# Side-chain replacements in a minibinder against XerD

The target is the site-specific recombinase XerD from Bacillaceae.

Target sequence: MAMRNHLLFKLLATTGMRRSEIVELTWKQIDLSNNTIRIYGKGKKERLLPLHPMVVPLIKSYMGSLEEYQLHPSQPVFLNKNGKKLNPRGLHKIFIFI

Starting binder: MSLFFPGEGAERQDREFARRVVREAERLRRENGLSEDEYLDAAWRGFAAVARYQLLFPPNLEELIEVFLRTFEAKIEELRQ

This is the structural model for those sequences.
Amino acid sequence: MAMRNHLLFKLLATTGMRRSEIVELTWKQIDLSNNTIRIYGKGKKERLLPLHPMVVPLIKSYMGSLEEYQLHPSQPVFLNKNGKKLNPRGLHKIFIFI
Amino acid sequence: MSLFFPGEGAERQDREFARRVVREAERLRRENGLSEDEYLDAAWRGFAAVARYQLLFPPNLEELIEVFLRTFEAKIEELRQ
């Protein structure tokens, strides 16, 4: 959980992603060859952002803590302690139950 | 591991930050009749602002609380217009 929370905090700081964009983020949106993240916004609009240099190692560290099946392109990036997609209340709790 | 504060006592400061912002945010929720989704979204905006602020400046408890609450209140203003 600590690696997840640190990544979440720094990704949020550097991208300003909406709550829904974080909840729905999947591994196929992250390109570690080009260090970019593709974010799907409102109305099928998408934006391609560079990954901040501080975020890239946090992504790799978090990936190292996950099982192979959790890294499939269609799987959510941010998981709760049960290995399922975080919901909006779960995200909120990360910040208030520190 | 602390999200907001470095060093010894960091977890206590994180908890104090969280306690104070939750207390005020819940008061504002009730005063403004925010739905749960509106409350969670406004709080998300506040946490995002704190995260950005900490990228630029050393952590200071009172400053982070102010950043959160200003952002939370601005989101309420946006929703009521």

Nothing here has been measured: every structure and every effect on binding is a model's prediction.

## Step 1: p.Asp14Glu/p.Phe47Met/p.Ala51Arg

In the starting binder, our current lead, Asp14 touches target Ile98, Phe47 covers target Phe95 and Ile96, and Ala51 meets target Phe9 and Ala13. Checked in silico, the variant looks like a major downgrade. It finds no reliable pose, so I can only suspect that arginine overfills alanine's nonpolar niche.

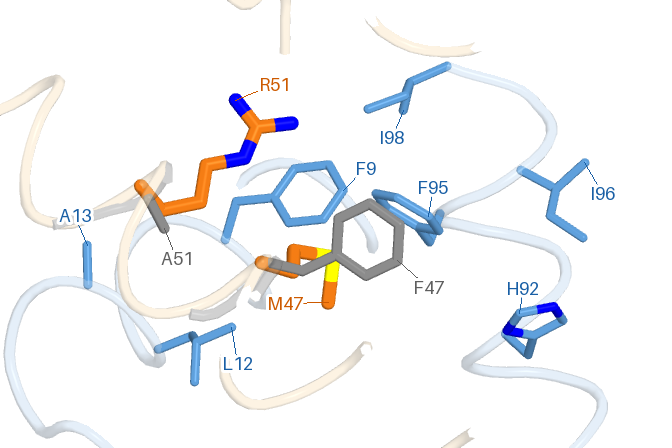
p.Phe47Met/p.Ala51Arg near target Phe9, Ala13 and Phe95, with old side chains gray, new ones orange and target residues blue. The close-ups each come from a single predicted structure, whose polar contacts are dashed; only those that persist from model to model count as bonds in the text.

## Step 2: p.Met1Phe/p.Asp14Glu/p.Ala18Glu

Binder Met1 touches target Ala2 and His6; on helix 1, Asp14 and Ala18 share target Ile98, with Ala18 also reaching Ile96. The predicted interface is likely worse than the current lead's. Phe1 keeps only target His6, and both glutamates lose Ile98. Charge at position 18 probably suits those isoleucines poorly.

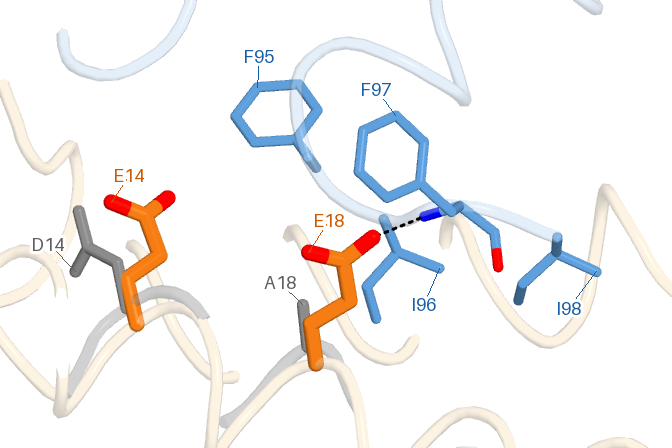
p.Ala18Glu/p.Asp14Glu beside target Ile96 and Ile98.

## Step 3: p.Glu36Leu/p.Asp41Pro/p.Ala51Tyr

Along binder helix 2, Glu36 forms a salt bridge with target Arg89, Asp41 grazes target Arg19, and Ala51 faces target Phe9 and Ala13. Modelled binding deteriorates sharply. No dependable pose emerges, though proline could disrupt the helix and tyrosine may be too large for position 51.

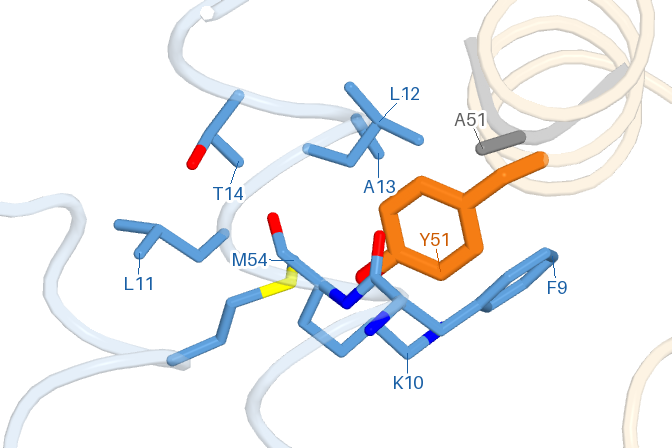
p.Ala51Tyr laid onto the earlier pose, near target Phe9 and Ala13.

## Step 4: p.Ala18Val/p.Leu40Val/p.Ala43Ser

Binder Ala18 meets target Ile96 and Ile98, while Leu40 rests against target Pro88 and His92, and Ala43 skims that histidine. These replacements lower predicted affinity. Val18 and Ser43 keep the same partners, but Val40 trades target Pro88 for Arg19, and binder Asp37 loses its salt bridge. Valine may simply be too short at 40.

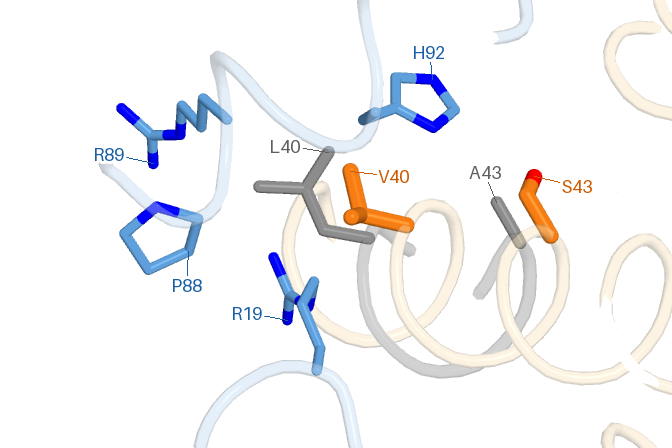
p.Leu40Val/p.Ala43Ser near target Arg19, Pro88 and His92.

## Step 5: p.Met1Asn/p.Leu3Trp/p.Trp44Asp

Binder Met1 touches target Ala2 and His6, and Leu3 target Asn5 and Ile98. Trp44 fills a pocket of target Leu12, Arg18, Arg19, Ile22, Leu91 and Phe95, hydrogen-bonding to the Met17 backbone. Relative to the current lead, the variant is expected to bind far worse. It docks differently, with Trp3 against target Thr14, Pro50 and His52, and Asp44 paired with target Arg19. Emptying the pocket plausibly removes an anchor.

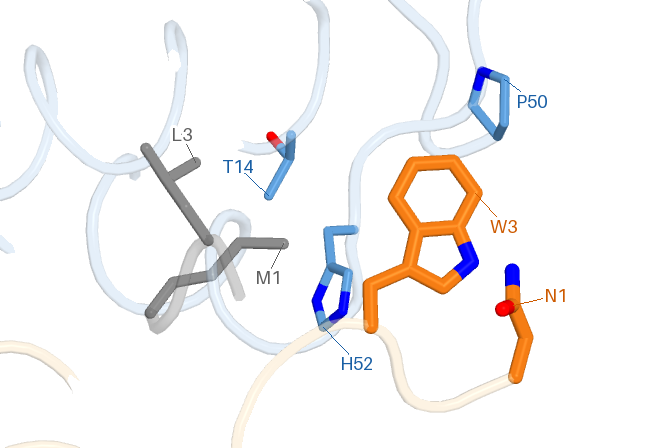
p.Leu3Trp/p.Met1Asn near target Thr14, Pro50 and His52, with the old binder laid onto the new pose.

## Step 6: p.Ala18Glu/p.Leu40Asn/p.Gln54Gly

Binder Ala18 contacts target Ile96 and Ile98, Leu40 covers target Pro88 and His92, and Gln54 brushes target Phe9. In silico, this looks like a large downgrade. The binder shifts, bringing Glu18 to target Phe95 and Asn40 to the target's Gly90 backbone. That new hydrogen bond from Asn40 apparently cannot repay the lost nonpolar packing.

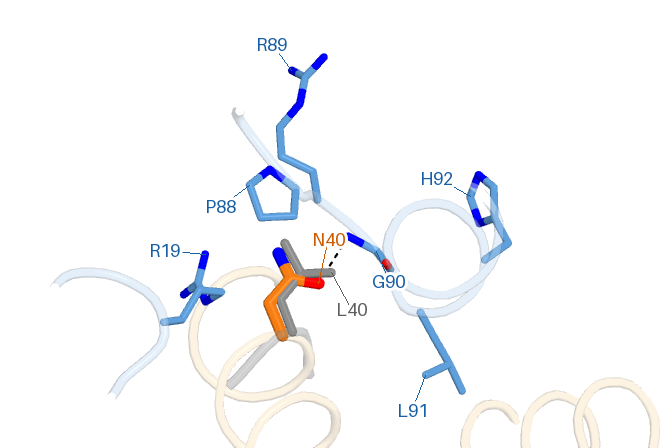
p.Leu40Asn near target Pro88, Gly90 and His92.

## Step 7: p.Leu3Phe/p.Phe47Met/p.Leu55Phe

Binder Leu3 touches target Asn5 and Ile98, Phe47 target Phe95 and Ile96, and Leu55 target Ala13, Thr14 and Met54. The modelled interface is likely much worse. Phe3 adds target Phe9, Met47 drops target Ile96, and Phe55 exchanges target Ala13 for His52. These modest changes do not explain so large a loss.

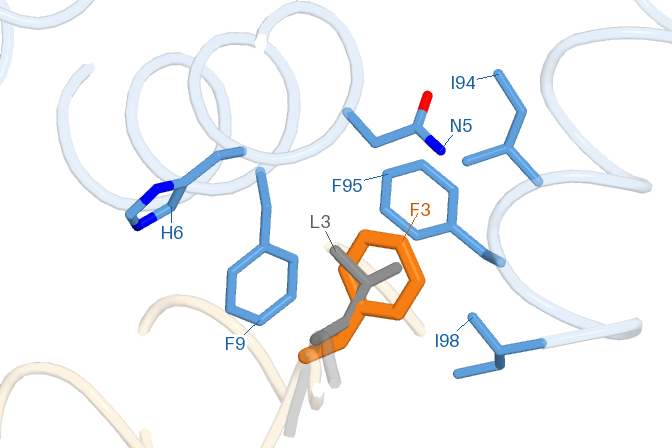
p.Leu3Phe among target Asn5, Phe9 and Ile98.

## Step 8: p.Glu36Ala/p.Arg52Gln/p.Leu55Asn

Binder Glu36 pairs with target Arg89, while Arg52 and Leu55 share target Ala13. Predicted binding falls steeply. The salt bridge disappears, Gln52 hardly reaches the target, and Asn55 hydrogen-bonds to target Lys10 in place of leucine's packing. Both ends of helix 2 probably loosen.

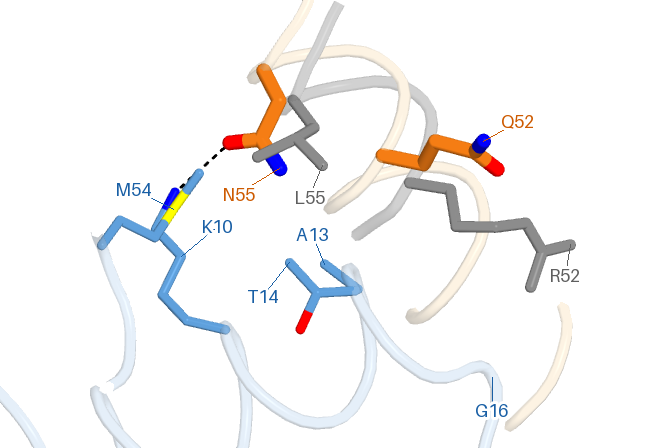
p.Leu55Asn/p.Arg52Gln near target Lys10, Ala13 and Met54.

## Step 9: p.Asp14Gln/p.Ala18Ser/p.Phe47Lys

Binder Asp14, Ala18 and Phe47 together cover target Phe95, Ile96 and Ile98. Introducing these replacements greatly reduces computed affinity. Gln14 only skims the patch, while Ser18 and Lys47 hydrogen-bond to its backbone. Burying lysine's charge among nonpolar side chains seems the likeliest cost.

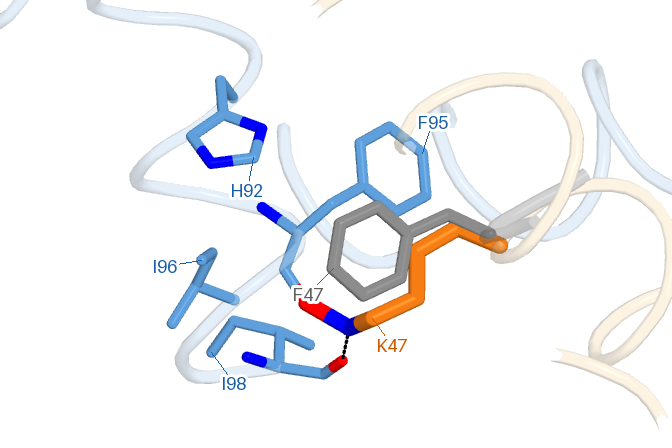
p.Phe47Lys beside target Phe95, Ile96 and Ile98.

## Step 10: p.Leu3Glu/p.Asp14Glu/p.Trp44Tyr

Binder Leu3 touches target Asn5 and shares Ile98 with Asp14, while Trp44 occupies the pocket. Relative to the current lead, the variant is predicted to bind better, and all three replacements carry forward. Tyr44 preserves tryptophan's partners and backbone hydrogen bond, and Glu14 keeps target Ile98. Glu3 lies against target Phe9 and hydrogen-bonds to His6, a plausible gain, though no replacement is tested alone.

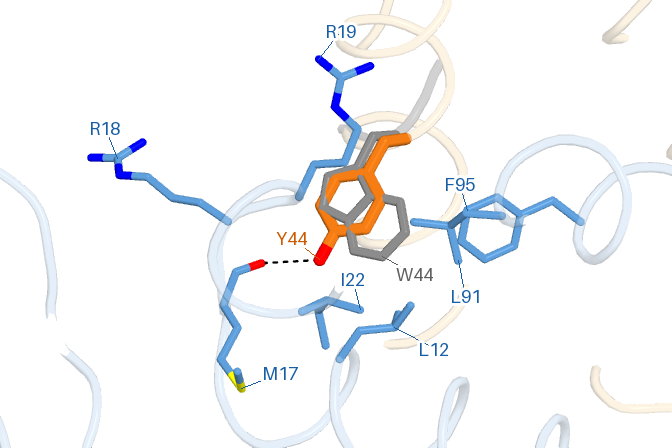
p.Trp44Tyr among target Leu12, Met17, Leu91 and Phe95.

## Step 11: p.Glu3Ile/p.Glu14Ala/p.Asp41Leu

Binder Glu3 bonds to target His6, Glu14 touches target Ile98, and Asp41 now forms a salt bridge with target Arg19. Computationally, this looks like a severe downgrade. There is no trustworthy pose to inspect, but losing the acidic partners of that histidine and arginine could be responsible.

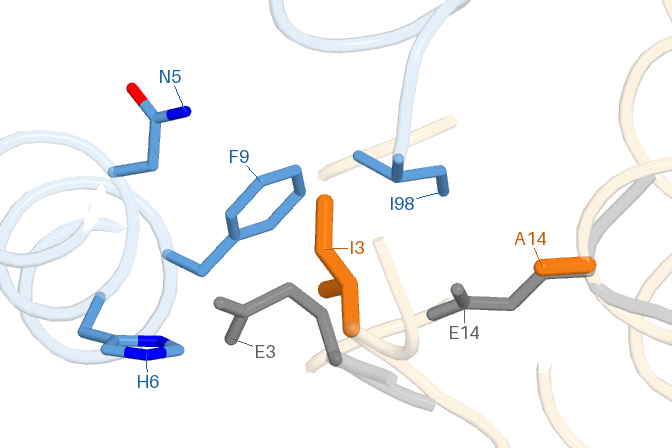
p.Glu3Ile/p.Glu14Ala laid onto the earlier pose, near target His6 and Ile98.

## Step 12: p.Phe4Leu/p.Ala18Ser/p.Ala43Tyr

Binder Phe4 contacts target Phe9 and Ile98, whereas Ala18 and Ala43 only graze target Ile96 and His92, respectively. The predicted interface is likely better, making this the current lead. Leu4 retains target Phe9, Ser18 hydrogen-bonds to the target's Ile96 backbone, and Tyr43 spans target His92 and Phe95. The added bond and aromatic surface may both help.

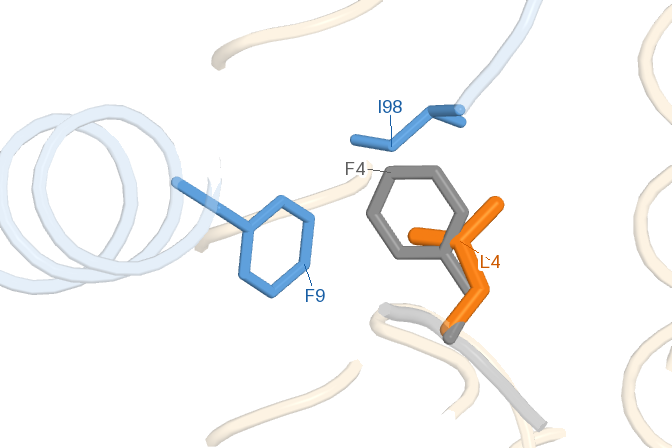
p.Phe4Leu near target Phe9 and Ile98.

## Step 13: p.Val22Leu/p.Phe47Met/p.Gln54Thr

Binder Val22 scarcely reaches target Ile96, Phe47 meets target Phe9, Leu12, Phe95 and Ile98, and Gln54 touches target Phe9. Modelled binding improves, and the variant becomes the current lead. Leu22 settles against target Ile96, Met47 keeps target Phe9 and Phe95, and Thr54 makes no lasting contact. Leucine's reach may help. Methionine at 47 is tolerated here, suggesting that its companions did the damage in steps 1 and 7.

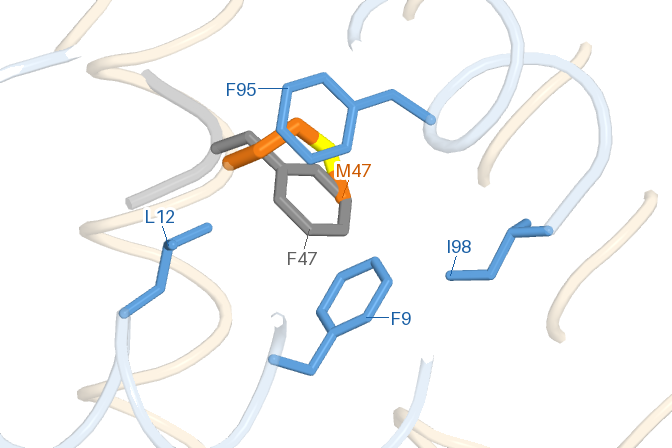
p.Phe47Met near target Phe9, Leu12 and Phe95.

## Step 14: p.Arg29Ala/p.Ala48Val/p.Arg52Ala

Binder Arg29 has no stable target partner, Ala48 touches target Leu12, and Arg52 brushes target Ala13. These replacements leave predicted affinity about unchanged, so the current lead stays. Val48 adds target Gly16, while the alanines contact as little as the arginines did, which suggests those long side chains are dispensable.

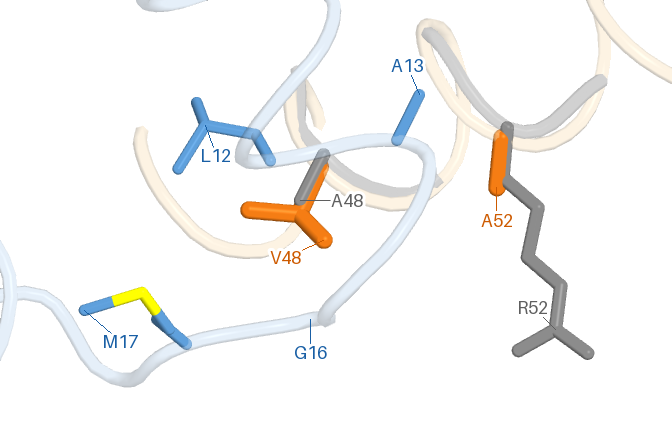
p.Ala48Val/p.Arg52Ala beside target Leu12, Ala13 and Gly16.

## Step 15: p.Leu22Asp/p.Arg45Gly/p.Ala51Gly

Binder Leu22 covers target Ile96, Arg45 hydrogen-bonds to the target's Met17 backbone, and Ala51 meets target Ala13. Relative to the current lead, weaker binding is expected. Asp22 and Gly51 make only glancing contact, and Gly45 loses the bond. Two glycines may also destabilize helix 2.

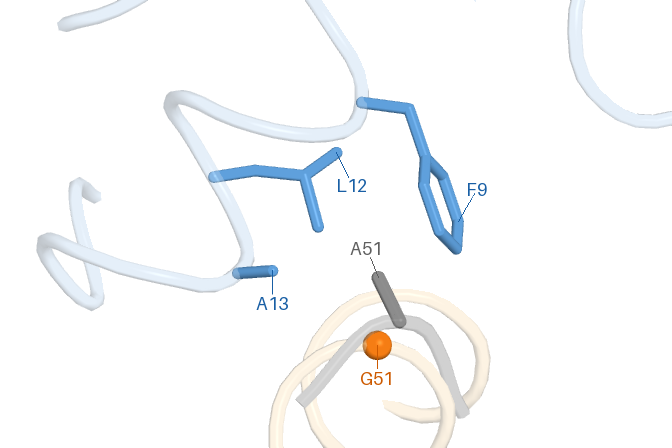
p.Ala51Gly near target Phe9, Leu12 and Ala13.

## Step 16: p.Glu3Asp/p.Leu40Tyr/p.Ala48Lys

Binder Glu3 bonds to both side chain and backbone of target His6, Leu40 touches target Pro88 and His92, and Ala48 target Leu12. In silico, this looks like a downgrade. Tyr40 adds target Arg89 and Lys48 bonds to the target's Gly16 backbone, but the shorter Asp3 loses its backbone bond, possibly outweighing those gains.

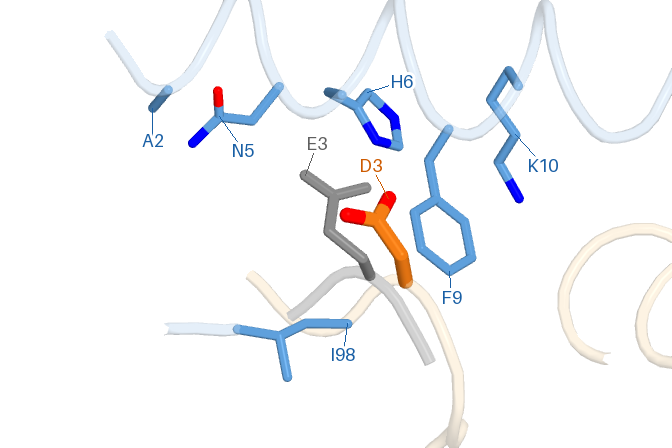
p.Glu3Asp near target His6 and Phe9.

## Step 17: p.Glu3Asp/p.Leu4Val/p.Tyr43Phe

Binder Glu3 holds target His6, Leu4 now touches target Ile98, and Tyr43 covers target His92 and Phe95. The computed interface is likely worse than the current lead's. Val4 moves to target Phe9 and Phe43 adds target Ile96, while Asp3 loses target Phe9 and the backbone bond. Aspartate again seems too short, although its effect is not isolated.

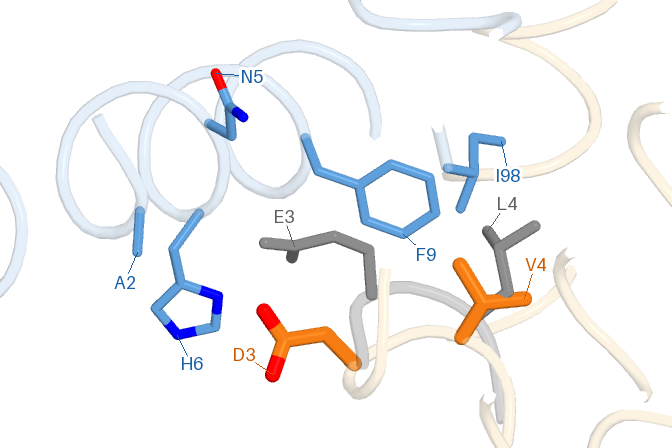
p.Glu3Asp/p.Leu4Val near target His6, Phe9 and Ile98.

## The final design and what XerD wants

The best design combines steps 10, 12 and 13 and is predicted to bind far better than the start, with a confidently modelled interface.

Final binder: MSELFPGEGAERQEREFSRRVLREAERLRRENGLSEDEYLDAYYRGMAAVARYTLLFPPNLEELIEVFLRTFEAKIEELRQ

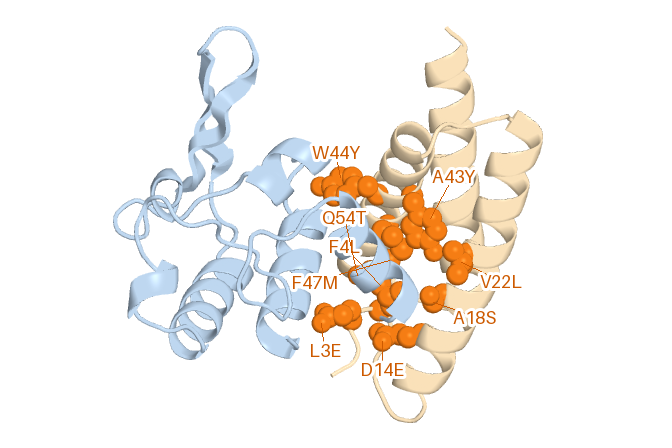
The final complex, with the target pale blue, the binder pale orange and side chains that differ from the start as orange spheres.

The predictions favor a largely nonpolar face on binder helix 2. Position 44 takes an aromatic hydrogen-bond donor, tyrosine or tryptophan, that fills the pocket and reaches the target's Met17 backbone. Around it they favor tyrosine at 43, methionine or phenylalanine at 47, leucines at 40 and 55, and alanine at 51. On helix 1, Ser18 and Leu22 suit the backbone and side chain of target Ile96.

At the edges, the favored design keeps acidic partners: binder Glu3 for target His6, Glu36 for target Arg89, and Asp37 and Asp41 for target Arg19. Because replacements always came in threes, individual preferences remain inferences. Still, the predictions argue against charge at binder positions 18, 22, 44 and 47, bulk at 51, a shorter acid at 3, and proline or added glycines within helix 2.